Researcher: The target is tubulin-specific chaperone A from Caenorhabditis: MSTQADQLKALRIKTGTVQRLVKEVAYYEKQVVKEEQKAAQLAADATNEDEEYVAKKSKDIVKETANMVRDSQSRLQKAVADLRESIASGNYPEEAAEFVNAKTLVDSISA

The starting binder is a nanobody: QVQLVESGGGLVQPGGSLRLSCAASGFTISDNAMTWVRQAPGKGPEWIAVIHGDGTENRTDSTKGRFTISRDNAKNTLYLQMTSLKPEDTALYYCAKVQMIGKLIFIQYRGPGTQVTVSS

Predicted complex (target, then binder):
């Protein structure tokens, strides 16, 4: 009873982790687009060396945010693999909400 | 509002061919990654093929050479051309708009599907 309850709780946590990482990636992808647009505008508007330096600095911000996209994507890939492993190796009641939710999420994700 | 509607399924004899259609509205299919997925009774979903916004394709090994994903951007319609059909191809076939996140493909929206039954 307590061991199965602990396994179901862990499954719920792993499912939530995947869902949160999907949102995190989407957030950083949106920020990259916004920051690219700002950097392009600053570059287009620059009329002196000081303004050119600011435009160059804004491109560094884009690169840093792009790194966060890649990092969050890597963490998401690992979280999905971990969730799949838990589903494959565990023994859960078919109607348990934690299992149904985890299975539904994984079935909506390719390999 | 996003909508996907599949058609073209039905009963076909082994060795036959079908072309499935997926009419999309509420978004532009050429701006997105699109996929076909099938699900047979009592089995998990099986991903068939993906066509990306730039037109490149990824396909599963199990249907290699028999199924072709394509699209008509003017009609905003996705297709699955199936040939040399076998009884094991019997399934509900649905199309989906997907989001690519790194190497992973997530279904954002799917249609209700069209039944394909291959039986002698």
């Amino acid at each position: 009873m307590s061991t199965q309850a602990d396994q179901l709780k862990a499954l719920r946590i792993k499912t939530g982790t995947v869902q949160r990482l999907v949102k995190e990636v989407a957030y950083y992808e949106k920020q990259v687009v916004k920051e690219e647009q700002k950097a392009a505008q600053l570059a287009a508007d620059a009329t002196n060396e000081d303004e050119e330096y600011v435009a160059k600095k804004s491109k560094d911000i884009v690169k840093e945010t792009a790194n966060m996209v890649r990092d969050s994507q890597s963490r998401l890939q690992k979280a999905v693999a971990d969730l799949r492993e838990s589903i494959a190796s565990g023994n859960y009641p078919e109607e348990a909400a934690e299992f149904v939710n985890a299975k539904t999420l994984v079935d909506s994700i390719s390999a | 509002q996003v909508q996907l509607v599949e058609s073209g399924g039905g009963l076909v004899q082994p060795g036959g061919s079908l072309r499935l259609s997926c009419a999309a509205s509420g978004f532009t299919i050429s701006d997105n990654a699109m996929t076909w997925v099938r699900q047979a009774p009592g089995k998990g979903p099986e991903w068939i093929a993906v066509i990306h916004g730039d037109g490149t394709e990824n396909r599963t090994d199990s249907t290699k050479g028999r199924f072709t994903i394509s699209r008509d951007n003017a009609k905003n319609t996705l297709y699955l051309q199936m040939t040399s059909l076998k009884p094991e191809d019997t399934a509900l076939y649905y199309c989906a708009k997907v989001q690519m996140i790194g190497k992973l493909i997530f279904i954002q929206y799917r249609g209700p599907g069209t039944q394909v039954t291959v039986s002698s």

How does it sit?

Modeller: Its CDR3 loop lies against the target's helices and terminal loop. Numbering sequentially along each chain, binder I101, L104 and F106 cover a hydrophobic patch of target V22, V25, L76, V80 and I109. Binder I105 and I107 form backbone-to-backbone hydrogen bonds with target S110 and S108, respectively. Framework P45 rests on target D107, and framework W47 on target I109 and S110. All structures and outcomes here are predictions, with nothing measured.

Researcher: What does L104F/F106Y in the binder do to the interaction?

Modeller: It is predicted to loosen it. Both original side chains touch target L76 and I109, and the mutant has no reliable placement. Extra bulk may crowd that patch, though neither replacement is tested alone.

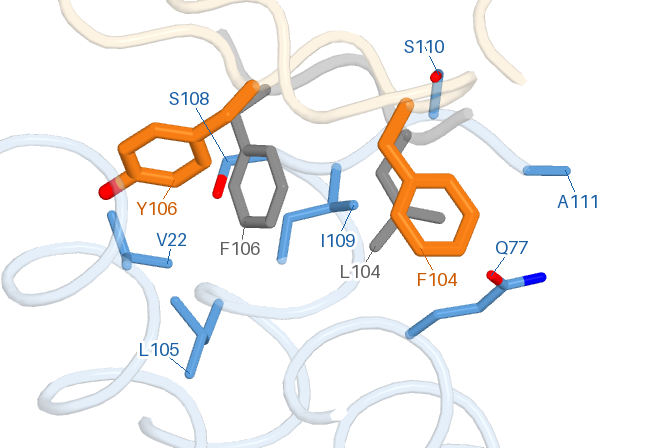
L104F/F106Y near target V22, Q77 and I109, with old side chains gray, new ones orange and target residues blue. The close-ups each come from a single predicted structure, whose polar contacts are dashed; only those that persist from model to model count as bonds in the text.

Researcher: Give me a call on L104T/F106Y: keep, cut or indifferent?

Modeller: Cut; predicted binding worsens greatly, and the pose is uncertain. The tyrosine is shared with the previous mutant, so the steeper fall suggests that small, polar threonine covers target L76, V80 and I109 less well than phenylalanine.

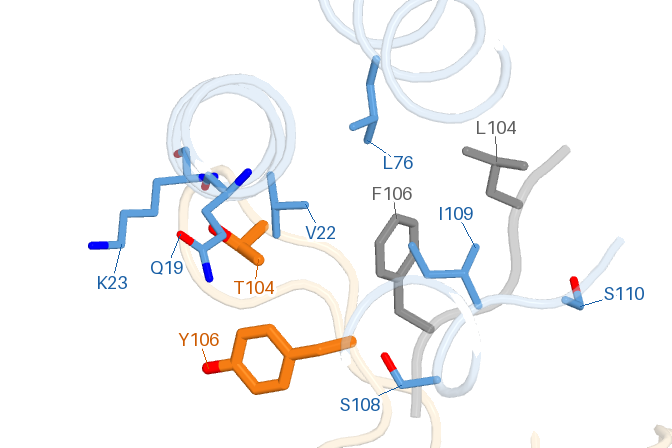
L104T/F106Y overlaid on the starting pose, near target V22, L76 and I109.

Researcher: Briefly, how does L104V/I107H change binding?

Modeller: It sharply erodes modelled binding, leaving no dependable pose. Valine may lack leucine's reach toward target L76 and V80, while histidine puts a polar ring where isoleucine lies against target S108.

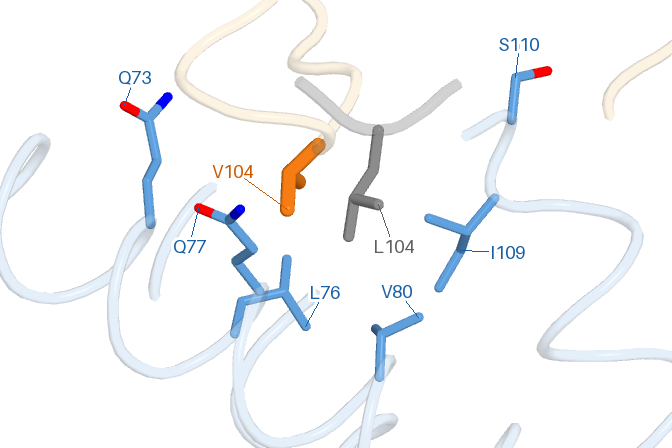
L104V beside target L76, V80 and I109.

Researcher: Is binding stronger or weaker with L104S/I105N?

Modeller: Much weaker, as predicted. Two hydrophobic side chains become polar, probably sacrificing leucine's coverage of the patch and isoleucine's fit against target S110. The new contacts cannot be assigned.

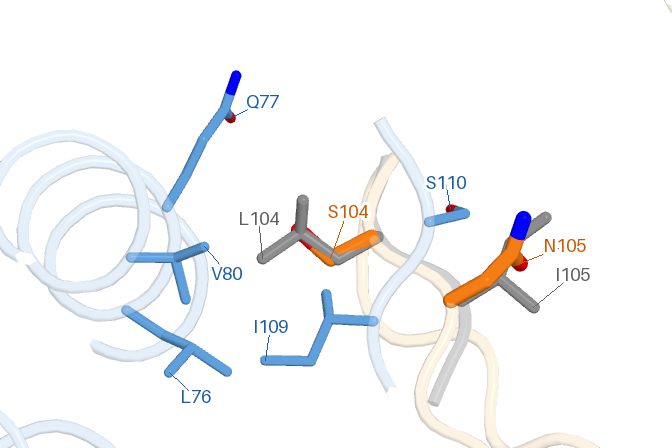
L104S/I105N overlaid on the starting pose, near target L76, V80 and S110.

Researcher: Does G102A/I107L leave binding unchanged?

Modeller: No, computed binding drops steeply, with no settled pose. Binder G102 only grazes target Q73, but glycine may permit a turn that alanine resists. Leucine could also fit differently against target S108.

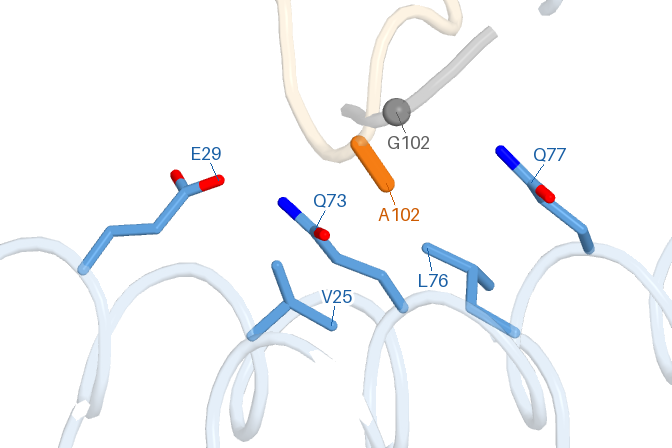
G102A near target E29 and Q73.

Researcher: Does K103F weaken binding?

Modeller: Yes, the predicted loss is large. The lysine hardly touches target Q77 and the mutant cannot be placed reliably, so contacts don't explain it. This peripheral position may prefer a flexible, polar side chain.

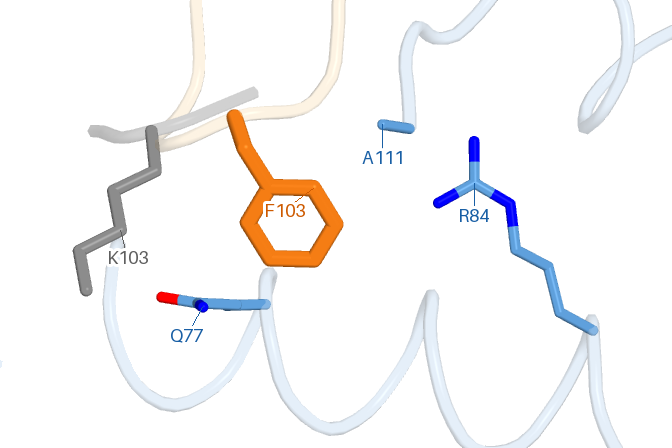
K103F overlaid on the starting pose, near target Q77, R84 and A111.

Researcher: What does K103T/L104K do to the interaction?

Modeller: It loosens the modelled interaction severely, leaving the pose unresolved. Lysine at binder 104 would bring a charge against target L76, V80 and I109, where shedding its water is costly. Threonine at 103 may contribute too.

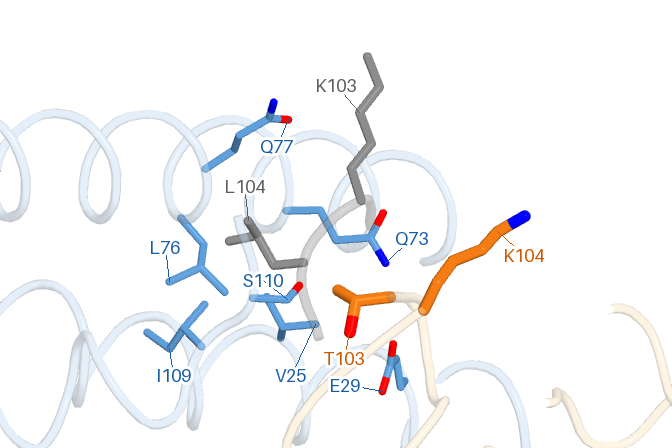
K103T/L104K overlaid on the starting pose, near target L76, Q77 and I109.

Researcher: Keep, cut or indifferent on I105H/I107G?

Modeller: Cut; expected binding is far worse, with no trustworthy pose. The two isoleucines hydrogen-bond to target S110 and S108 through their backbones. Other residues can do that, but glycine removes side-chain packing and may make this stretch too mobile.

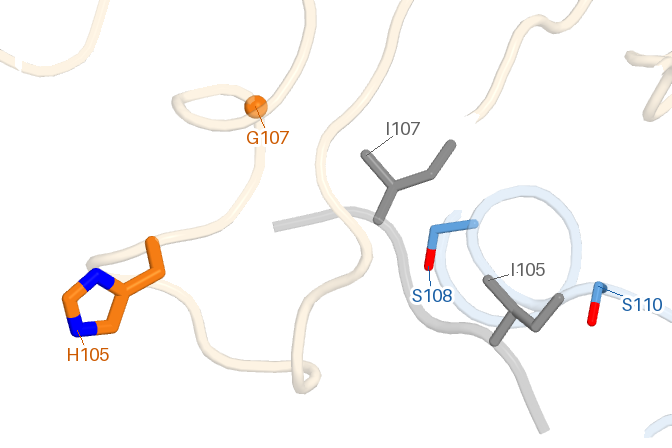
I105H/I107G overlaid on the starting pose, beside target S108 and S110.

Researcher: How does I101L/I105T change binding?

Modeller: It boosts predicted binding, and this mutant becomes the working design. Binder L101 retains target V25 and L76 and adds V22 and A26. Binder T105 keeps the backbone-to-backbone bond with target S110 but loses a second hydrogen bond and the packing there. Leucine's wider coverage plausibly outweighs that loss, though the replacements come together.

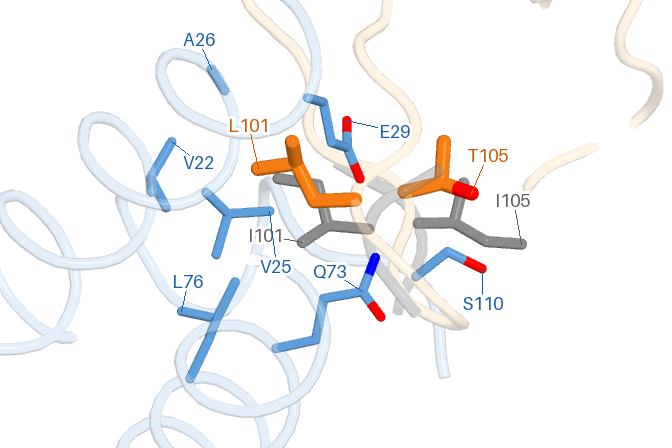
I101L/I105T with target V22, V25, A26, L76 and S110.

Researcher: Against that design, is L104F/I107A stronger or weaker?

Modeller: Far weaker in the prediction, with no clear placement. Phenylalanine may be too bulky for leucine's place among target L76, V80 and I109, and alanine offers target S108 less surface than isoleucine.

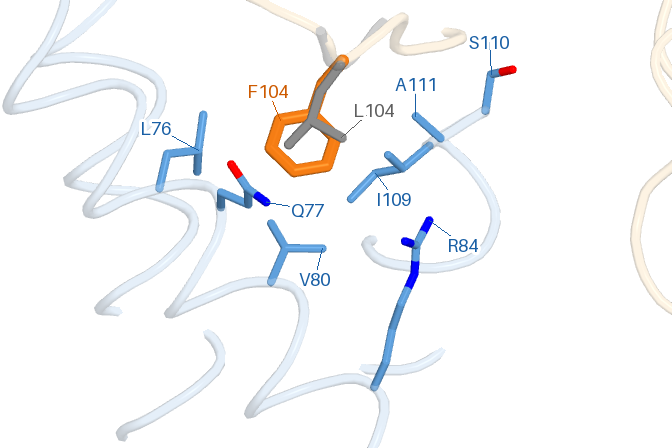
L104F beside target L76, V80 and I109.

Researcher: Is binding unchanged by L104I/I107P?

Modeller: No, modelled binding falls heavily, and the new contacts are uncertain. Proline lacks a backbone amide hydrogen and could disrupt pairing with target S108. Isoleucine branches nearer the backbone than leucine, which may spoil the fit at binder 104.

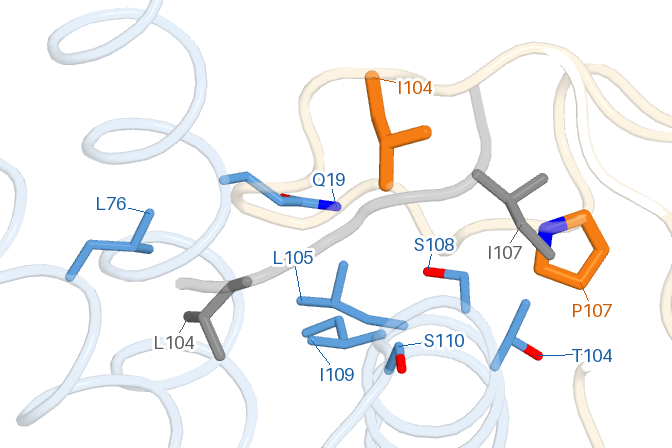
L104I/I107P overlaid on the working design's pose, near target L76, S108 and I109.

Researcher: Does K103Q weaken binding?

Modeller: No, predicted binding is about the same, so the working design keeps lysine. Glutamine brushes target Q77 as lysine does, and also A111. That fits a peripheral position that accepts a long polar side chain without needing a charge.

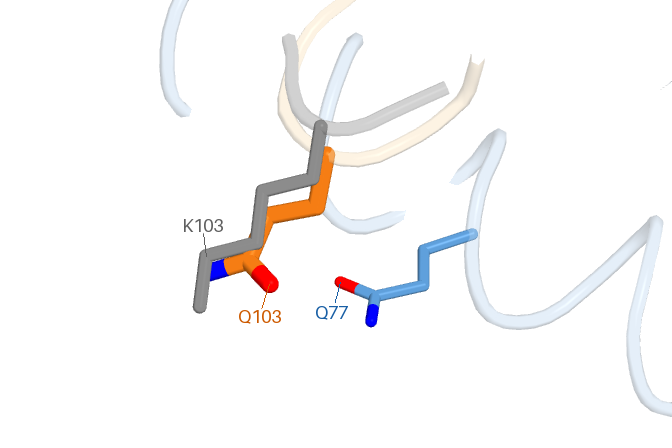
K103Q beside target Q77.

Researcher: What does G102P do to the interaction?

Modeller: It is expected to loosen it greatly. The glycine only skims target E29 and Q73, yet the mutant has no convincing pose. Proline's ring may forbid the backbone angles the loop needs here.

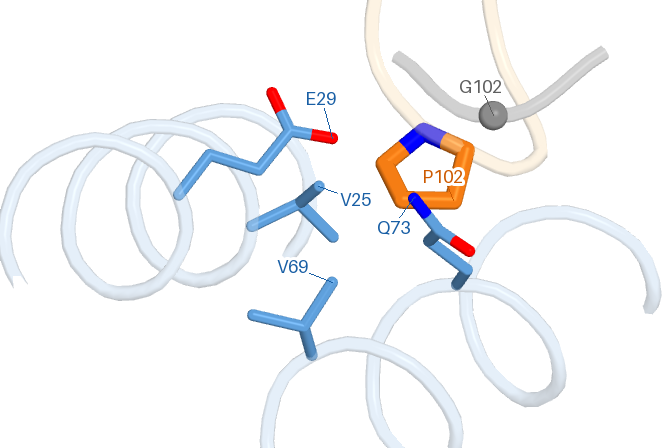
G102P overlaid on the working design's pose, near target E29 and Q73.

Researcher: Your call on T105L/F106Y: keep, cut or indifferent?

Modeller: Keep; computed binding improves, and both replacements join the working design. Binder L105 regains the packing and second hydrogen bond with target S110. Binder Y106 retains target V22 and I109 while trading L76 for S108. Tyrosine is therefore acceptable with binder L104 in place, although neither replacement can take sole credit.

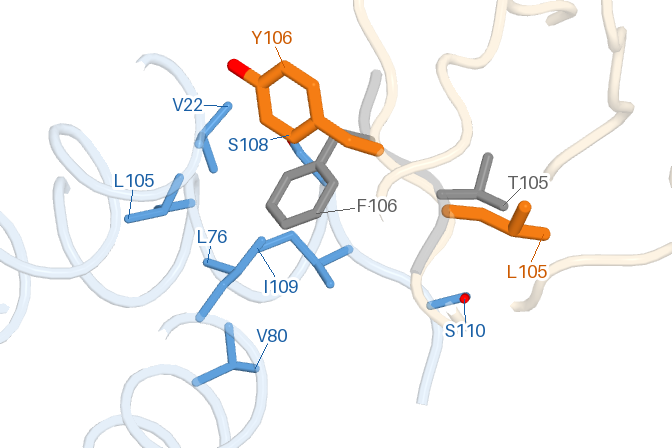
T105L/F106Y with target V22, S108, I109 and S110.

Researcher: How does L101I change binding?

Modeller: It badly erodes predicted binding. Leucine touches target V22, V25 and L76, whereas restoring isoleucine leaves the pose in doubt. This isolates leucine's value at binder 101, and since the two are isomers, shape is the likely reason.

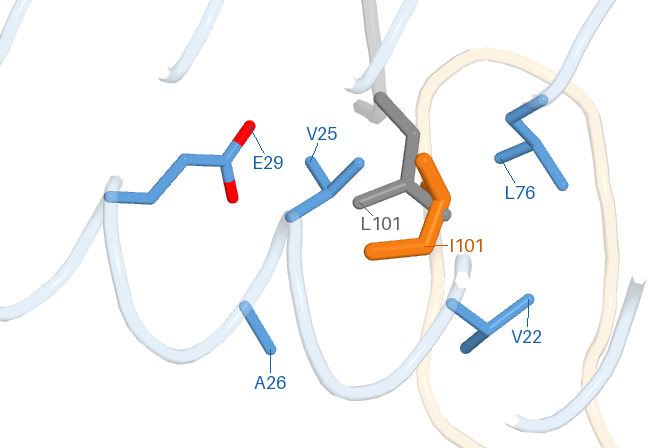
L101I among target V22, V25, A26 and L76.

Researcher: Stronger or weaker for L101H?

Modeller: Much weaker, by prediction, and without a reliable pose. Histidine's flat, polar ring is probably a poor substitute for leucine against the hydrocarbon side chains of target V22, V25 and L76.

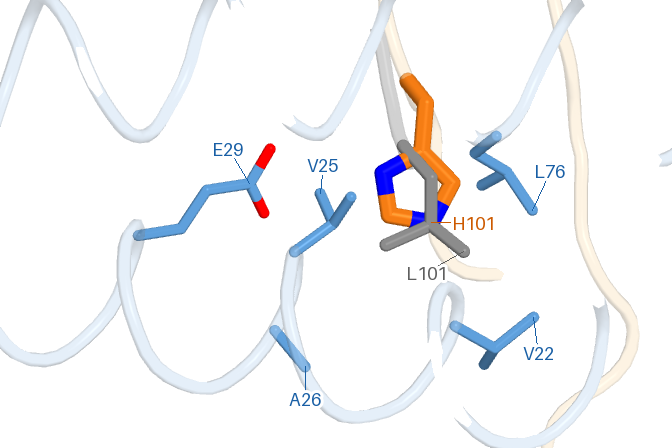
L101H overlaid on the working design's pose, near target V22, V25 and L76.

Researcher: Does M100P leave binding unchanged?

Modeller: No, modelled binding goes up, and proline enters the working design. Both residues make only glancing contact with target E29, so direct contacts don't explain the gain. Proline may steady the loop and position neighbouring L101, which now reaches target A26 again.

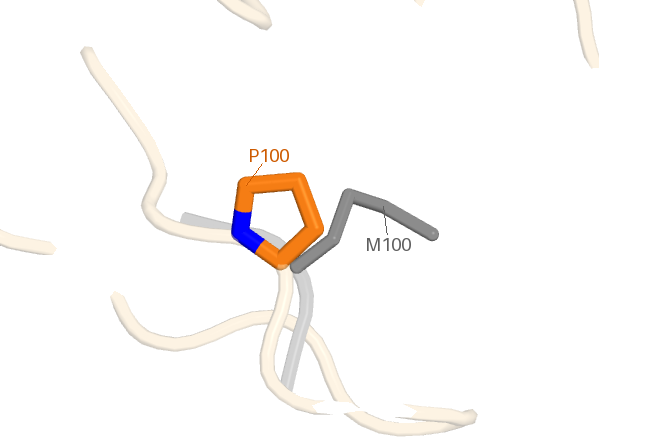
M100P, with no target residue close enough to be drawn.

Researcher: Does P100L/L105T weaken binding?

Modeller: Yes, predicted binding falls sharply. Binder L100 still grazes target E29, but binder T105 loses the packing and one hydrogen bond with target S110, and binder L101 loses target A26. Threonine appears in an earlier improvement, so losing proline's restraint may matter too; the effects aren't separated.

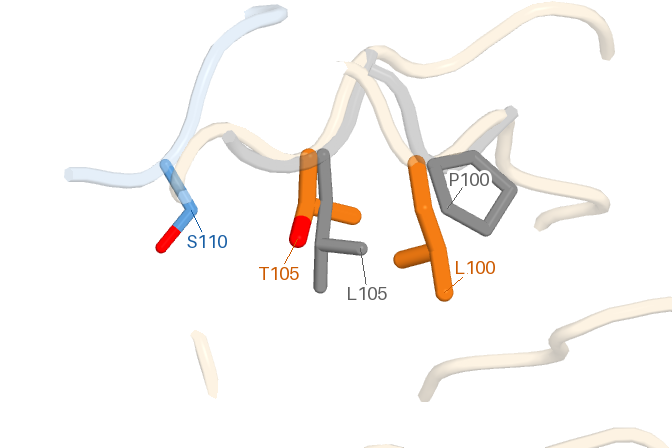
P100L/L105T with target S110.

Researcher: With P100 in place, what does L101H do to the interaction?

Modeller: It again loosens the computed interaction greatly. Leucine covers target V22, V25, A26 and L76, while the histidine mutant has no dependable placement. The neighbouring proline apparently cannot compensate for a polar ring here.

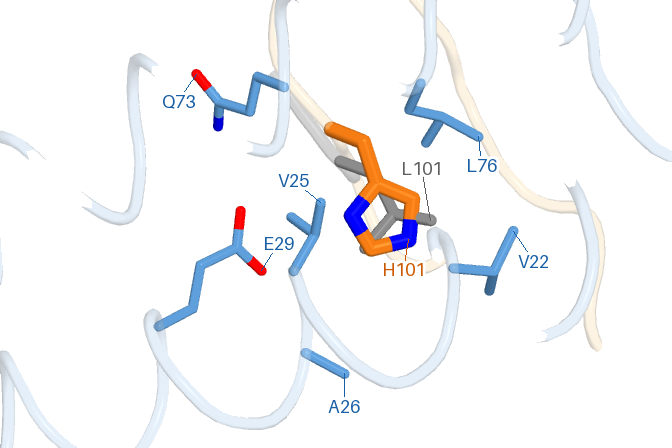
L101H near target V22, V25, A26 and L76.

Researcher: Which design ranks best overall?

Modeller: The one carrying M100P/I101L/I105L/F106Y. Its predicted binding is far better than the start's, with moderate confidence in the interface. Its sequence is: QVQLVESGGGLVQPGGSLRLSCAASGFTISDNAMTWVRQAPGKGPEWIAVIHGDGTENRTDSTKGRFTISRDNAKNTLYLQMTSLKPEDTALYYCAKVQPLGKLLYIQYRGPGTQVTVSS

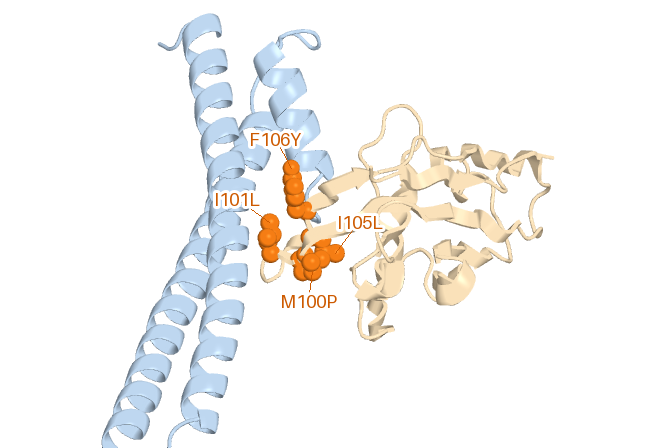
The final complex, with the target pale blue, the binder pale orange and side chains that differ from the start as orange spheres.

Researcher: What does this target want from a binder?

Modeller: The predictions favor closely fitted hydrophobic side chains on its helices: leucine at binder 101 against target V22, V25, A26 and L76, and leucine at binder 104 against target L76, Q77, V80 and I109. Every mutant that replaces L104 fares worse, though each carries a second replacement. Binder 106 is aromatic throughout, with tyrosine meeting target V22 and S108 in the best design.

They also favor backbone pairing with target S110 and S108, supported by leucine at binder 105 and isoleucine at 107, with framework P45 and W47 resting alongside. Binder positions with little contact matter too: proline is favored at 100, glycine at 102, and lysine or glutamine at 103.

They argue against isoleucine or histidine at binder 101, proline at 102 and phenylalanine at 103. Paired replacements also caution against changing the shape or polarity of 104, or giving up isoleucine at 107.